The binder covers a patch of beta strands and neighboring loops on a cupin domain-containing protein from Alteromonadales. This surface mixes aromatic and aliphatic side chains with acidic groups and exposed backbone. The binder, a 74-residue helical miniprotein, meets it with its first two helices and nearby loops.

Target sequence: MLKKQNLFGQIPADLTVEVFDILYQKHGVTIERIVSNGQSSPEQGWYQQSHDEWVIVLQGSASLGFETEDDVQLAAGEHILIPSMMKHKVVTTSSNPPTIWLAVHVNNPAGCCADNADGTAL

Starting binder: SEEAREAFEALKPTLEALMERFPDRNPDALFELLEMQVDRFLFRNGLEPDDDTGYLLRRAVKEFVEEQRRRAAQ

Computed backbone of the complex, before any changes:
């Protein structure tokens, strides 16, 4: 049965921590909604992942930090591709209004030549 | 540890979705996948790996996975 949903709907009232909702996870692709309310990564350290991540801010604003690049500010409607292996962190997220993100994670991106076709099939 | 409990409750739907998606995955591979989700969650919420909240959250996730595995084995 087809189900229509709204990324701006069903926002939890308790946002003491970020809330993650997996919307789709198949064929090496994960699509998730993330709701933030002022949370940010630690001052020290970086997050690094072995897949591409495309992310858009749908509501509010956020700032992403990179190890070897300038911080990137994202307002509503703005998006960026975080390439595989690029160290990054969340520097800020807005809290009035909360930040709503849509993130798309792609294992084995287009043009990957390898027999590395085992994306989320672990 | 009310912070750790709230964090676990917020993360629990994600853990349940992953476990439902991969019900037949061997236990070690499933645990590794869930630990990756926990690691990202901790980092994005400003929690250090050796923070008391982080430790308690990882323990809660491990206990939850073990309980779900016991129920599936019945």
């Amino acid at each position: 049965m087809l189900k229509k949903q709204n990324l701006f709907g069903q926002i939890p009232a308790d946002l003491t921590v970020e809330v993650f909702d997996i919307l789709y996870q198949k064929h090496g692709v994960t699509i998730e909604r993330i709701v933030s309310n002022g949370q940010s990564s630690p001052e020290q350290g970086w997050y690094q992942q072995s897949h591409d991540e495309w992310v858009i801010v749908l509501q509010g604003s956020a700032s992403l930090g990179f190890e070897t690049e300038d911080d990137v500010q994202l307002a509503a409607g703005e998006h960026i591709l975080i390439p595989s292996m690029m160290k990054h962190k969340v520097v800020t997220t807005s809290s009035n209004p909360p930040t709503i993100w849509l993130a798309v994670h792609v294992n084995n991106p287009a043009g990957c030549c390898a027999d590395n076709a085992d994306g989320t099939a672990l | 540890s009310e912070e750790a409990r709230e964090a676990f409750e917020a993360l629990k739907p994600t853990l349940e979705a992953l476990m439902e998606r991969f019900p037949d995955r061997n236990p070690d591979a499933l645990f590794e996948l869930l630990e990756m989700q926990v690691d990202r969650f901790l980092f994005r919420n400003g929690l250090e790996p050796d923070d008391d909240t982080g430790y308690l959250l990882r323990r809660a996730v491990k206990e939850f996975v073990e309980e779900q595995r016991r129920r599936a084995a019945q």

Every structure and effect here is computed by modelling the complex and comparing interfaces, and none is measured. Each mutant is built from, and judged against, the best design so far: the incumbent. Mutated residues always belong to the binder, and the residues they touch to the target.

## Mutant 1: The periphery

What does A7E + R25Y + E48R do? Ala7 in helix 1 and Arg25 in a loop have no steady target contact, and loop residue Glu48 only grazes target Pro42.

Prediction: Affinity falls sharply in the model, which cannot place the binder with confidence. The few contacts at stake do not explain this.

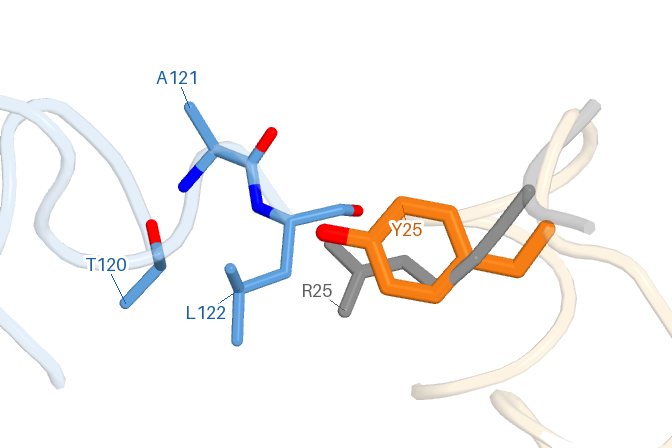
R25Y overlaid on the incumbent's pose near target Thr120, Ala121 and Leu122, with the old side chain gray, the new one orange and target residues blue. In every panel, a dashed line is a polar contact in that particular model; the text follows the consensus of the predictions, so the two can differ.

## Mutant 2: Glutamine at 44

How does A10E + R25L + R44Q fare? Ala10 brushes target Val17 and Glu18, and Arg25 has no steady partner. Arg44, in helix 2, forms a salt bridge with target Glu18 and lies against Phe20 and Ile34.

Prediction: Modelled binding is weaker, with no reliable pose. Glutamine cannot keep the salt bridge, and Glu10 may add repulsion near target Glu18.

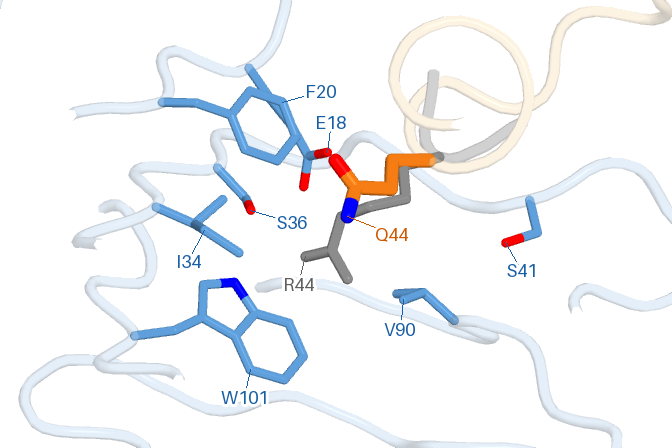
R44Q overlaid on the incumbent's pose, with target Glu18, Phe20 and Ile34.

## Mutant 3: The end of helix 2

What follows from E6M + R44H + N45I + E48K? Arg44 pairs with target Glu18, while Asn45 hydrogen-bonds to that residue's backbone and touches Val17. Glu6 and Glu48 skim target Thr16 and Pro42, respectively.

Prediction: The mutant scores far below the incumbent, and its placement is uncertain. Losing both polar links to target Glu18 is a plausible cause.

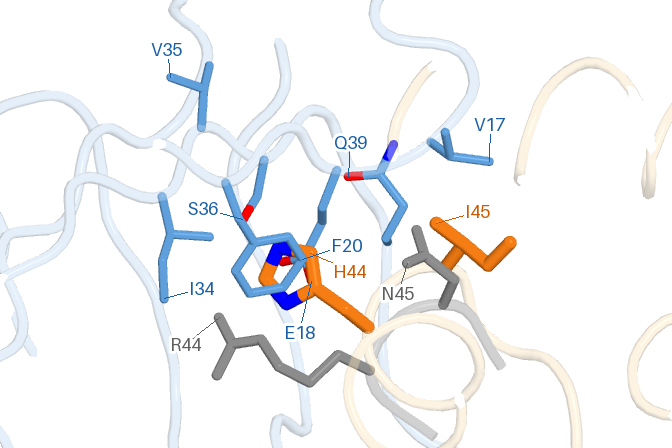
R44H + N45I overlaid on the incumbent's pose, with target Val17, Glu18 and Phe20.

## Mutant 4: Leucine and tyrosine

What about F22T + R44L + N45Y? Loop residue Phe22 rests on target Gln25, and Arg44 and Asn45 both engage target Glu18.

Prediction: The calculation strongly disfavors it and finds no dependable binding mode. Greasier side chains probably suit an acidic partner poorly, though losing the Phe22 ring may also count.

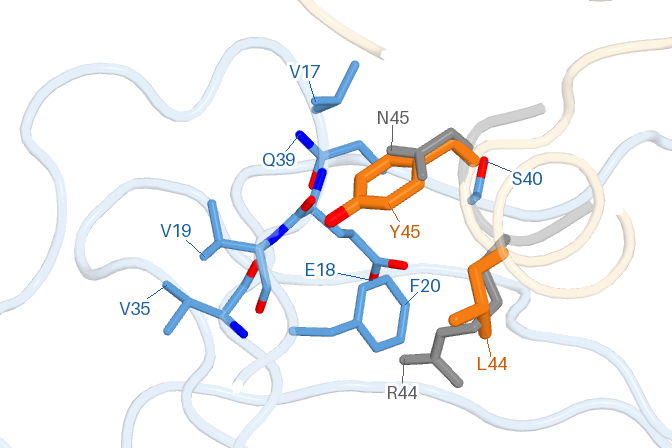
R44L + N45Y overlaid on the incumbent's pose, with target Val17, Glu18 and Phe20.

## Mutant 5: Lysine at 21

How does A4L + R21K + Q68K compare? Only Arg21, in helix 1, has a steady contact: a hydrogen bond to the backbone of target Gln25.

Prediction: Computed affinity is lower, and the pose is unresolved. Lysine keeps the charge with less reach, but the contacts offer no clear explanation.

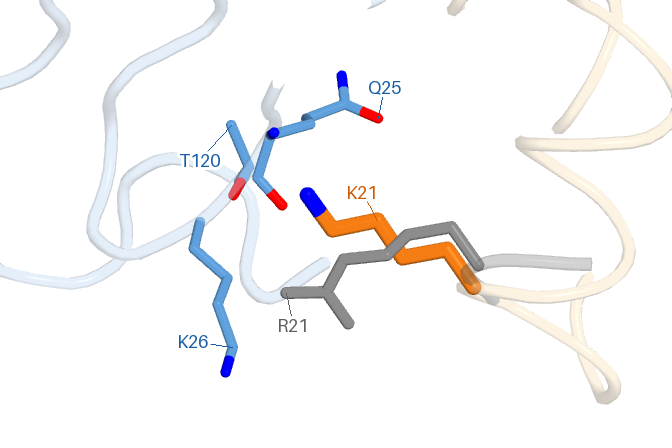
R21K overlaid on the incumbent's pose, with target Gln25, Lys26 and Thr120.

## Mutant 6: Leucine at 43

What comes of A10M + R21V + F43L + E48D? Phe43, in helix 2, nestles among target Ser41, Pro42, Gly45, Trp46, Tyr47 and Lys89. Arg21 bonds to the target's Gln25 backbone, while Ala10 and Glu48 make glancing contacts.

Prediction: Modelled affinity is essentially unchanged, so the starting design stays. In a shifted pose, Leu43 keeps target Pro42, Gly45 and Tyr47 and makes a backbone hydrogen bond to Ser41. Met10 packs against target Val17, and binder Arg44 gains Tyr47 and Val90. These gains may offset the lost ring and Arg21 bond.

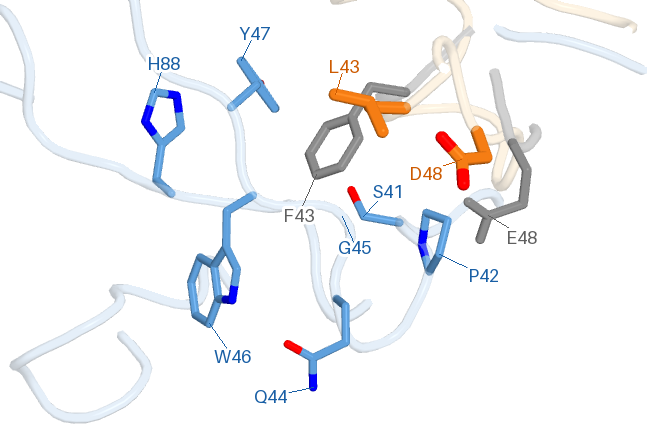
F43L + E48D beside target Ser41, Pro42, Gly45, Trp46 and Tyr47.

## Mutant 7: The helix 2 arginines

What is the effect of F22A + R40W + R44V + E48D? Arg40 pairs with target Glu32, hydrogen-bonds to His105 and lies on Phe20 and Tyr47. Arg44 pairs with target Glu18, Phe22 touches Gln25, and Glu48 grazes Pro42.

Prediction: Computed binding is much weaker, with no trustworthy pose. Two salt bridges disappear at once, probably leaving the target's glutamates without partners.

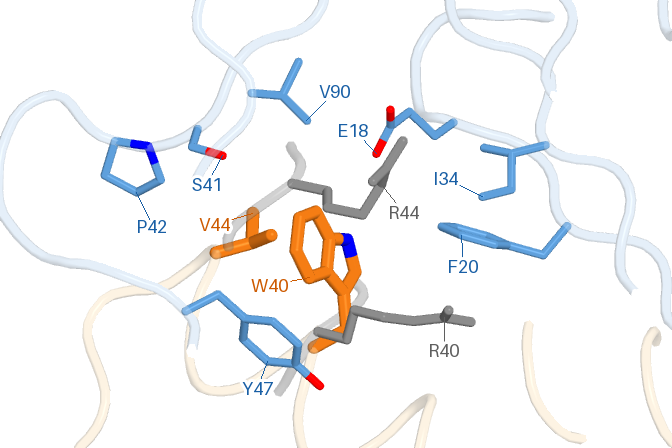
R40W + R44V with target Glu18, Phe20, Ile34 and Tyr47.

## Mutant 8: The helix 2 phenylalanines

Where does F41N + F43S + N45Y land? Phe41 covers target Val17 and Phe20, Phe43 sits by Trp46 and Tyr47, and Asn45 bonds to the Glu18 backbone.

Prediction: It scores far below the incumbent and cannot be positioned reliably. Small polar side chains likely fail to replace the surface the two rings buried.

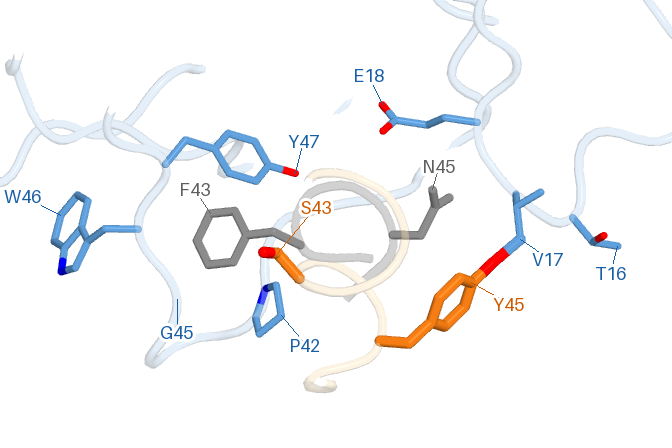
F43S + N45Y with target Val17, Glu18, Trp46 and Tyr47.

## Mutant 9: Valine, tyrosine and glycine

And F41V + F43Y + N45G? These are the same three binder positions, facing target Val17, Glu18, Phe20 and the loop around Trp46.

Prediction: Modelled affinity again falls steeply, leaving the pose in doubt. Valine offers less packing surface, tyrosine adds a hydroxyl to accommodate, and glycine can loosen a helix. Any of them could be responsible.

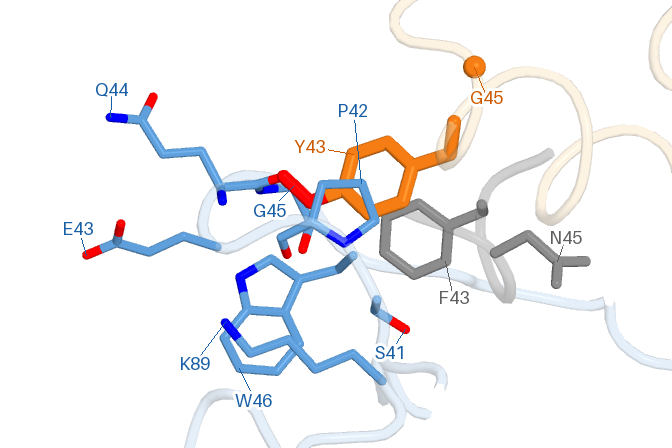
F43Y + N45G with target Ser41, Pro42, Gly45, Trp46 and Lys89.

## Mutant 10: Along the strand

What does T14S + A17R + Q37M change? Thr14, in helix 1, hydrogen-bonds to the backbone of target Phe20. Ala17 and helix 2's Gln37 have no steady partners.

Prediction: Computed affinity rises, and this mutant becomes the incumbent. The pose shifts, with Ser14 keeping the backbone bond, Arg17 forming a salt bridge with target Asp21, and Met37 packing against Ile22. The added charge pair and nonpolar contact may share the credit.

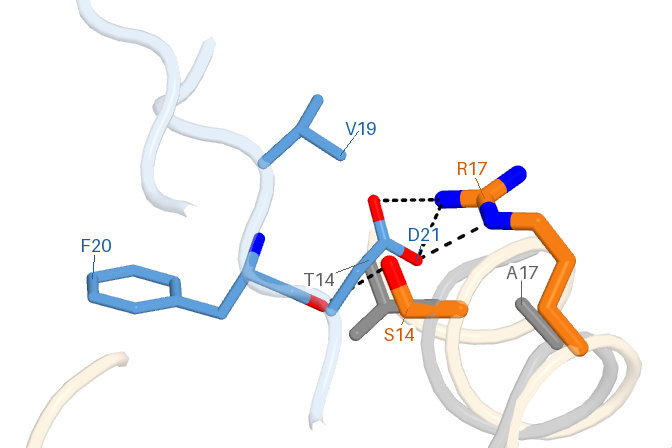
T14S + A17R beside target Val19, Phe20 and Asp21, with the earlier binder overlaid on the mutant's pose.

## Mutant 11: Serine at 18

How does R17A + L18S + M36E + G54K perform? Arg17 pairs with target Asp21, and Leu18 and Met36 both touch Ile22. Gly54, in helix 3, has no steady contact.

Prediction: Modelled binding is much stronger, and all four mutations carry forward. Ser18 still touches target Ile22 and now hydrogen-bonds to its backbone. Ala17 rests against target Asp21, whose salt bridge passes to binder Arg21. Glu36 barely reaches target Tyr47, and Lys54 makes no steady contact. A small hydroxyl seems well suited to this exposed strand, though its effect is not isolated.

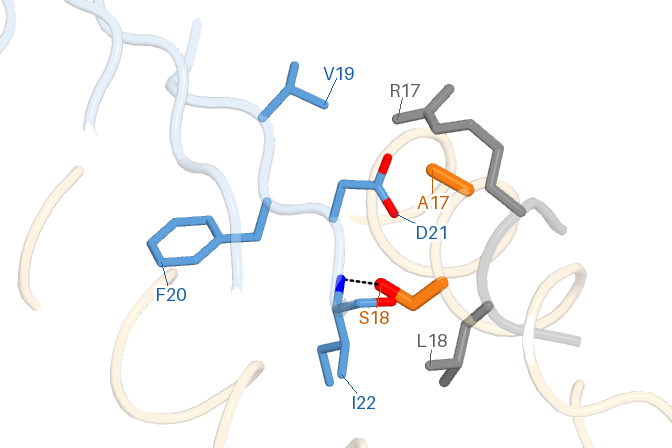
L18S + R17A along target Val19, Phe20, Asp21 and Ile22.

## Mutant 12: Glutamate at 21

What happens with R21E + R25Y + F43I? Arg21 now engages target Gln5, Asp21 and Leu23, and Arg25 hydrogen-bonds to Gln25. Phe43 occupies its niche by target Trp46.

Prediction: Computed affinity is far lower. Glu21 keeps the bond to target Gln5 but puts a negative charge near Asp21. Tyr25 loses the hydrogen bonds, and Ile43 retains only target Gly45 and Tyr47. Repulsion and thinner packing probably add up.

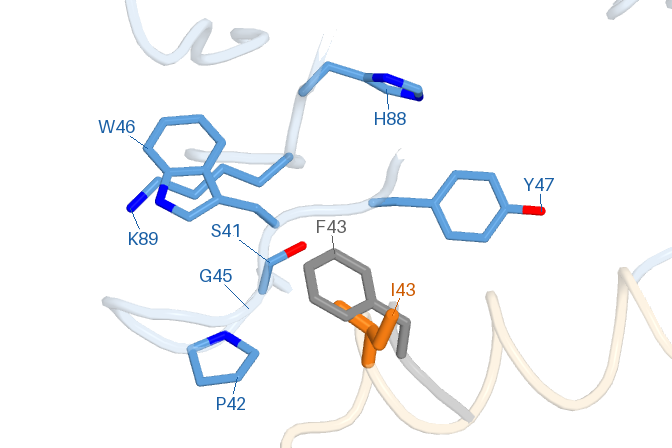
F43I among target Pro42, Gly45, Trp46, Tyr47 and Lys89.

## Mutant 13: Histidine at 43

How about S14A + D39K + F43H? Ser14 bonds to the backbone of target Phe20, Asp39 grazes Tyr47, and Phe43 lies against Trp46 and its neighbors.

Prediction: The calculation disfavors this mutant heavily. Ala14 cannot make its hydrogen bond, and binder Ser18 loses its own. Lys39 remains marginal, while His43 keeps most of the ring contacts and bonds to target Ser41. The loosened hold on the strand is a likely contributor.

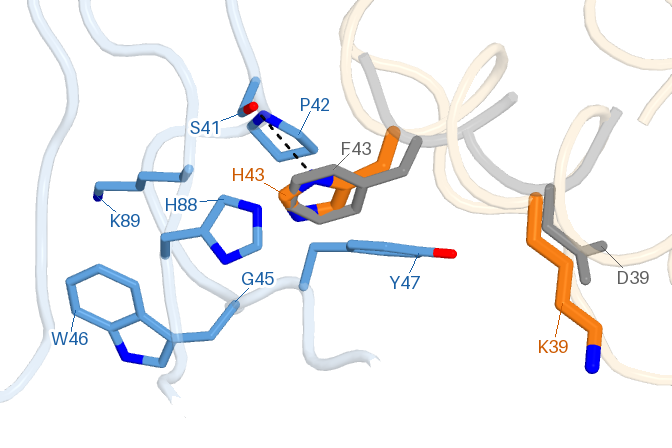
F43H + D39K near target Ser41, Trp46, Tyr47 and Lys89.

## Mutant 14: Leucines at 40 and 43

What results from R21Q + R40L + F43L? Arg21 and Arg40 form salt bridges with target Asp21 and Glu32, respectively, and Phe43 packs by Trp46 and Tyr47.

Prediction: Modelled binding is far weaker, and no convincing pose emerges. Since mutant 6 tolerated Leu43 and an uncharged residue at 21, suspicion falls on R40L, although the background now differs.

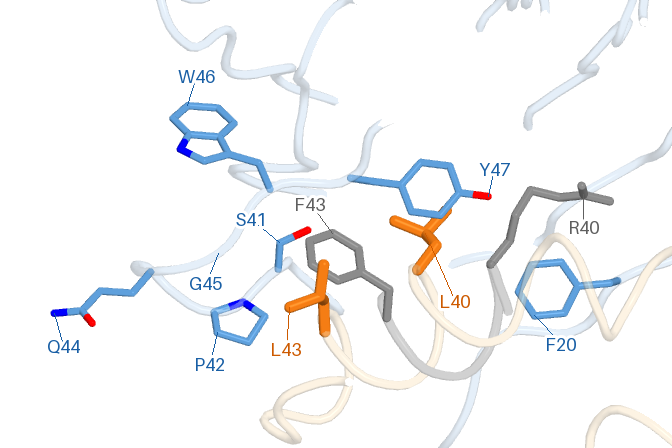
F43L + R40L with target Phe20, Pro42, Trp46 and Tyr47.

## Mutant 15: Position 17 revisited

Where does K12R + A17R + V65H stand? Ala17 touches target Asp21, while Lys12 in helix 1 and Val65 in helix 3 have no steady contacts.

Prediction: It scores above the incumbent and replaces it. Arg17 regains its salt bridge with target Asp21, and binder Leu11 now packs against Phe20. Arg12 and His65 stay clear of the target, so the salt bridge is the most direct explanation, though indirect effects remain possible.

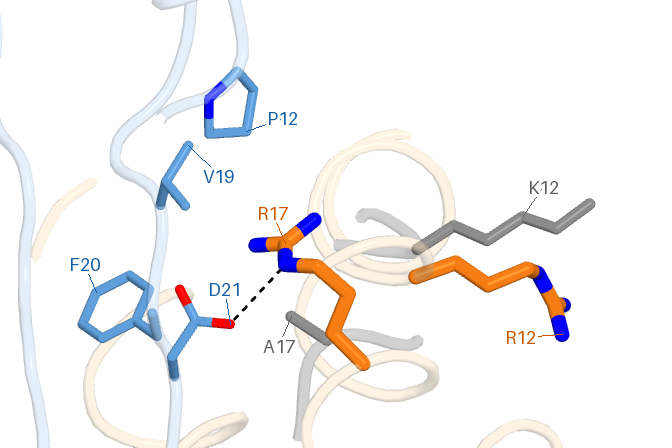
A17R + K12R with target Pro12, Val19, Phe20 and Asp21.

## Mutant 16: Methionine at 44

What does R25H + L33A + R44M bring? Arg25 bonds to target Gln25, Leu33 in helix 2 covers Ile22 and Gln25, and Arg44 pairs with Glu18.

Prediction: Computed affinity falls. His25 preserves the hydrogen bonds, but Ala33 barely reaches the target, and Met44 leaves Glu18 for target Gln39, Ser40, Ser41 and Val90. That new packing apparently cannot repay the lost salt bridge and leucine contacts.

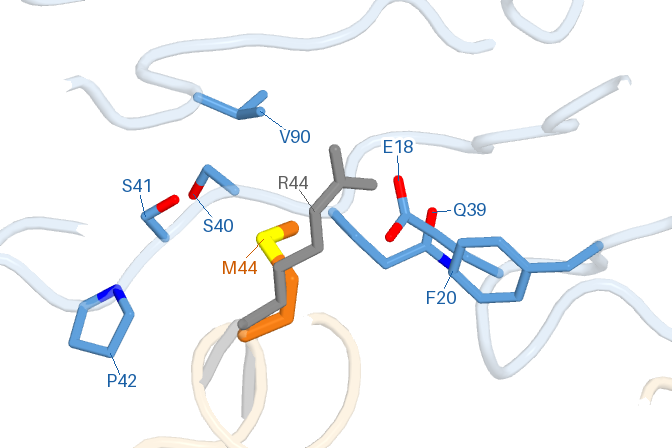
R44M with target Glu18, Gln39, Ser40, Ser41 and Val90.

## Mutant 17: Alanines and rings

How does S18A + R21A + M37F + F43H turn out? Ser18 bonds to the backbone of target Ile22, Arg21 lies on Leu23, and Met37 covers Phe20 and Ile22. Phe43 remains by target Trp46 and Tyr47.

Prediction: Modelled affinity is much lower. Ala18 loses the hydrogen bond, Ala21 hardly touches the target, and Phe37 trades target Phe20 for Thr30 and Glu32. His43 bonds to the target's Trp46 backbone but packs only against Tyr47. The cost is probably spread over several sites.

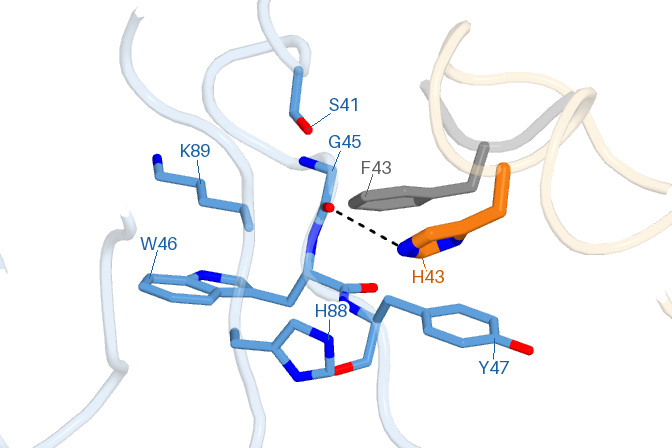
F43H among target Ser41, Gly45, Trp46, Tyr47 and Lys89.

## What the target wants

The best design is mutant 15, with a confidently modelled interface and predicted affinity far above the start. It carries K12R + T14S + A17R + L18S + M36E + Q37M + G54K + V65H.

Final binder: SEEAREAFEALRPSLERSMERFPDRNPDALFELLEEMVDRFLFRNGLEPDDDTKYLLRRAVKEFHEEQRRRAAQ

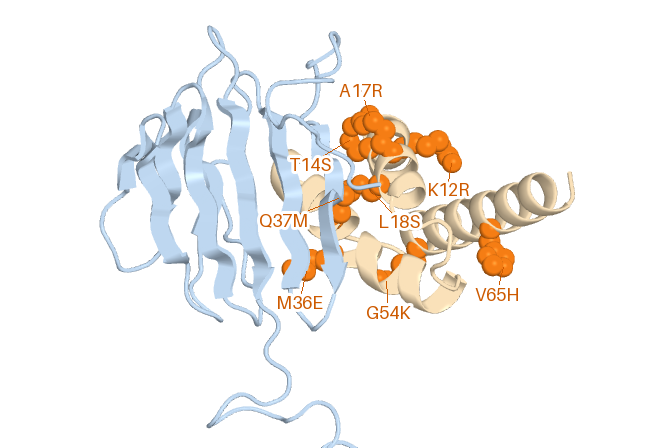
The final complex, with the target pale blue, the binder pale orange and side chains that differ from the start as orange spheres.

The predictions favor small hydroxyl side chains at binder positions 14 and 18, bonding to the target backbone at Phe20 and Ile22. They favor arginines at 17, 40 and 44, opposite target Asp21, Glu32 and Glu18, although Arg21 can also serve Asp21. Binder Arg25 adds hydrogen bonds to target Gln25.

The favored packing comes from binder Leu11, Phe22, Leu33, Met37 and Phe41, spread over target Val17, Phe20, Ile22 and Tyr24. Binder Phe43 fills the niche by target Trp46 and Tyr47, where leucine was tolerated in one combination.

The calculations argue against placing an acid beside target Asp21, removing the arginines at 40 and 44 or the hydroxyls at 14 and 18, and shrinking Phe41. Because every mutant combines several mutations, these preferences are inferences rather than isolated effects.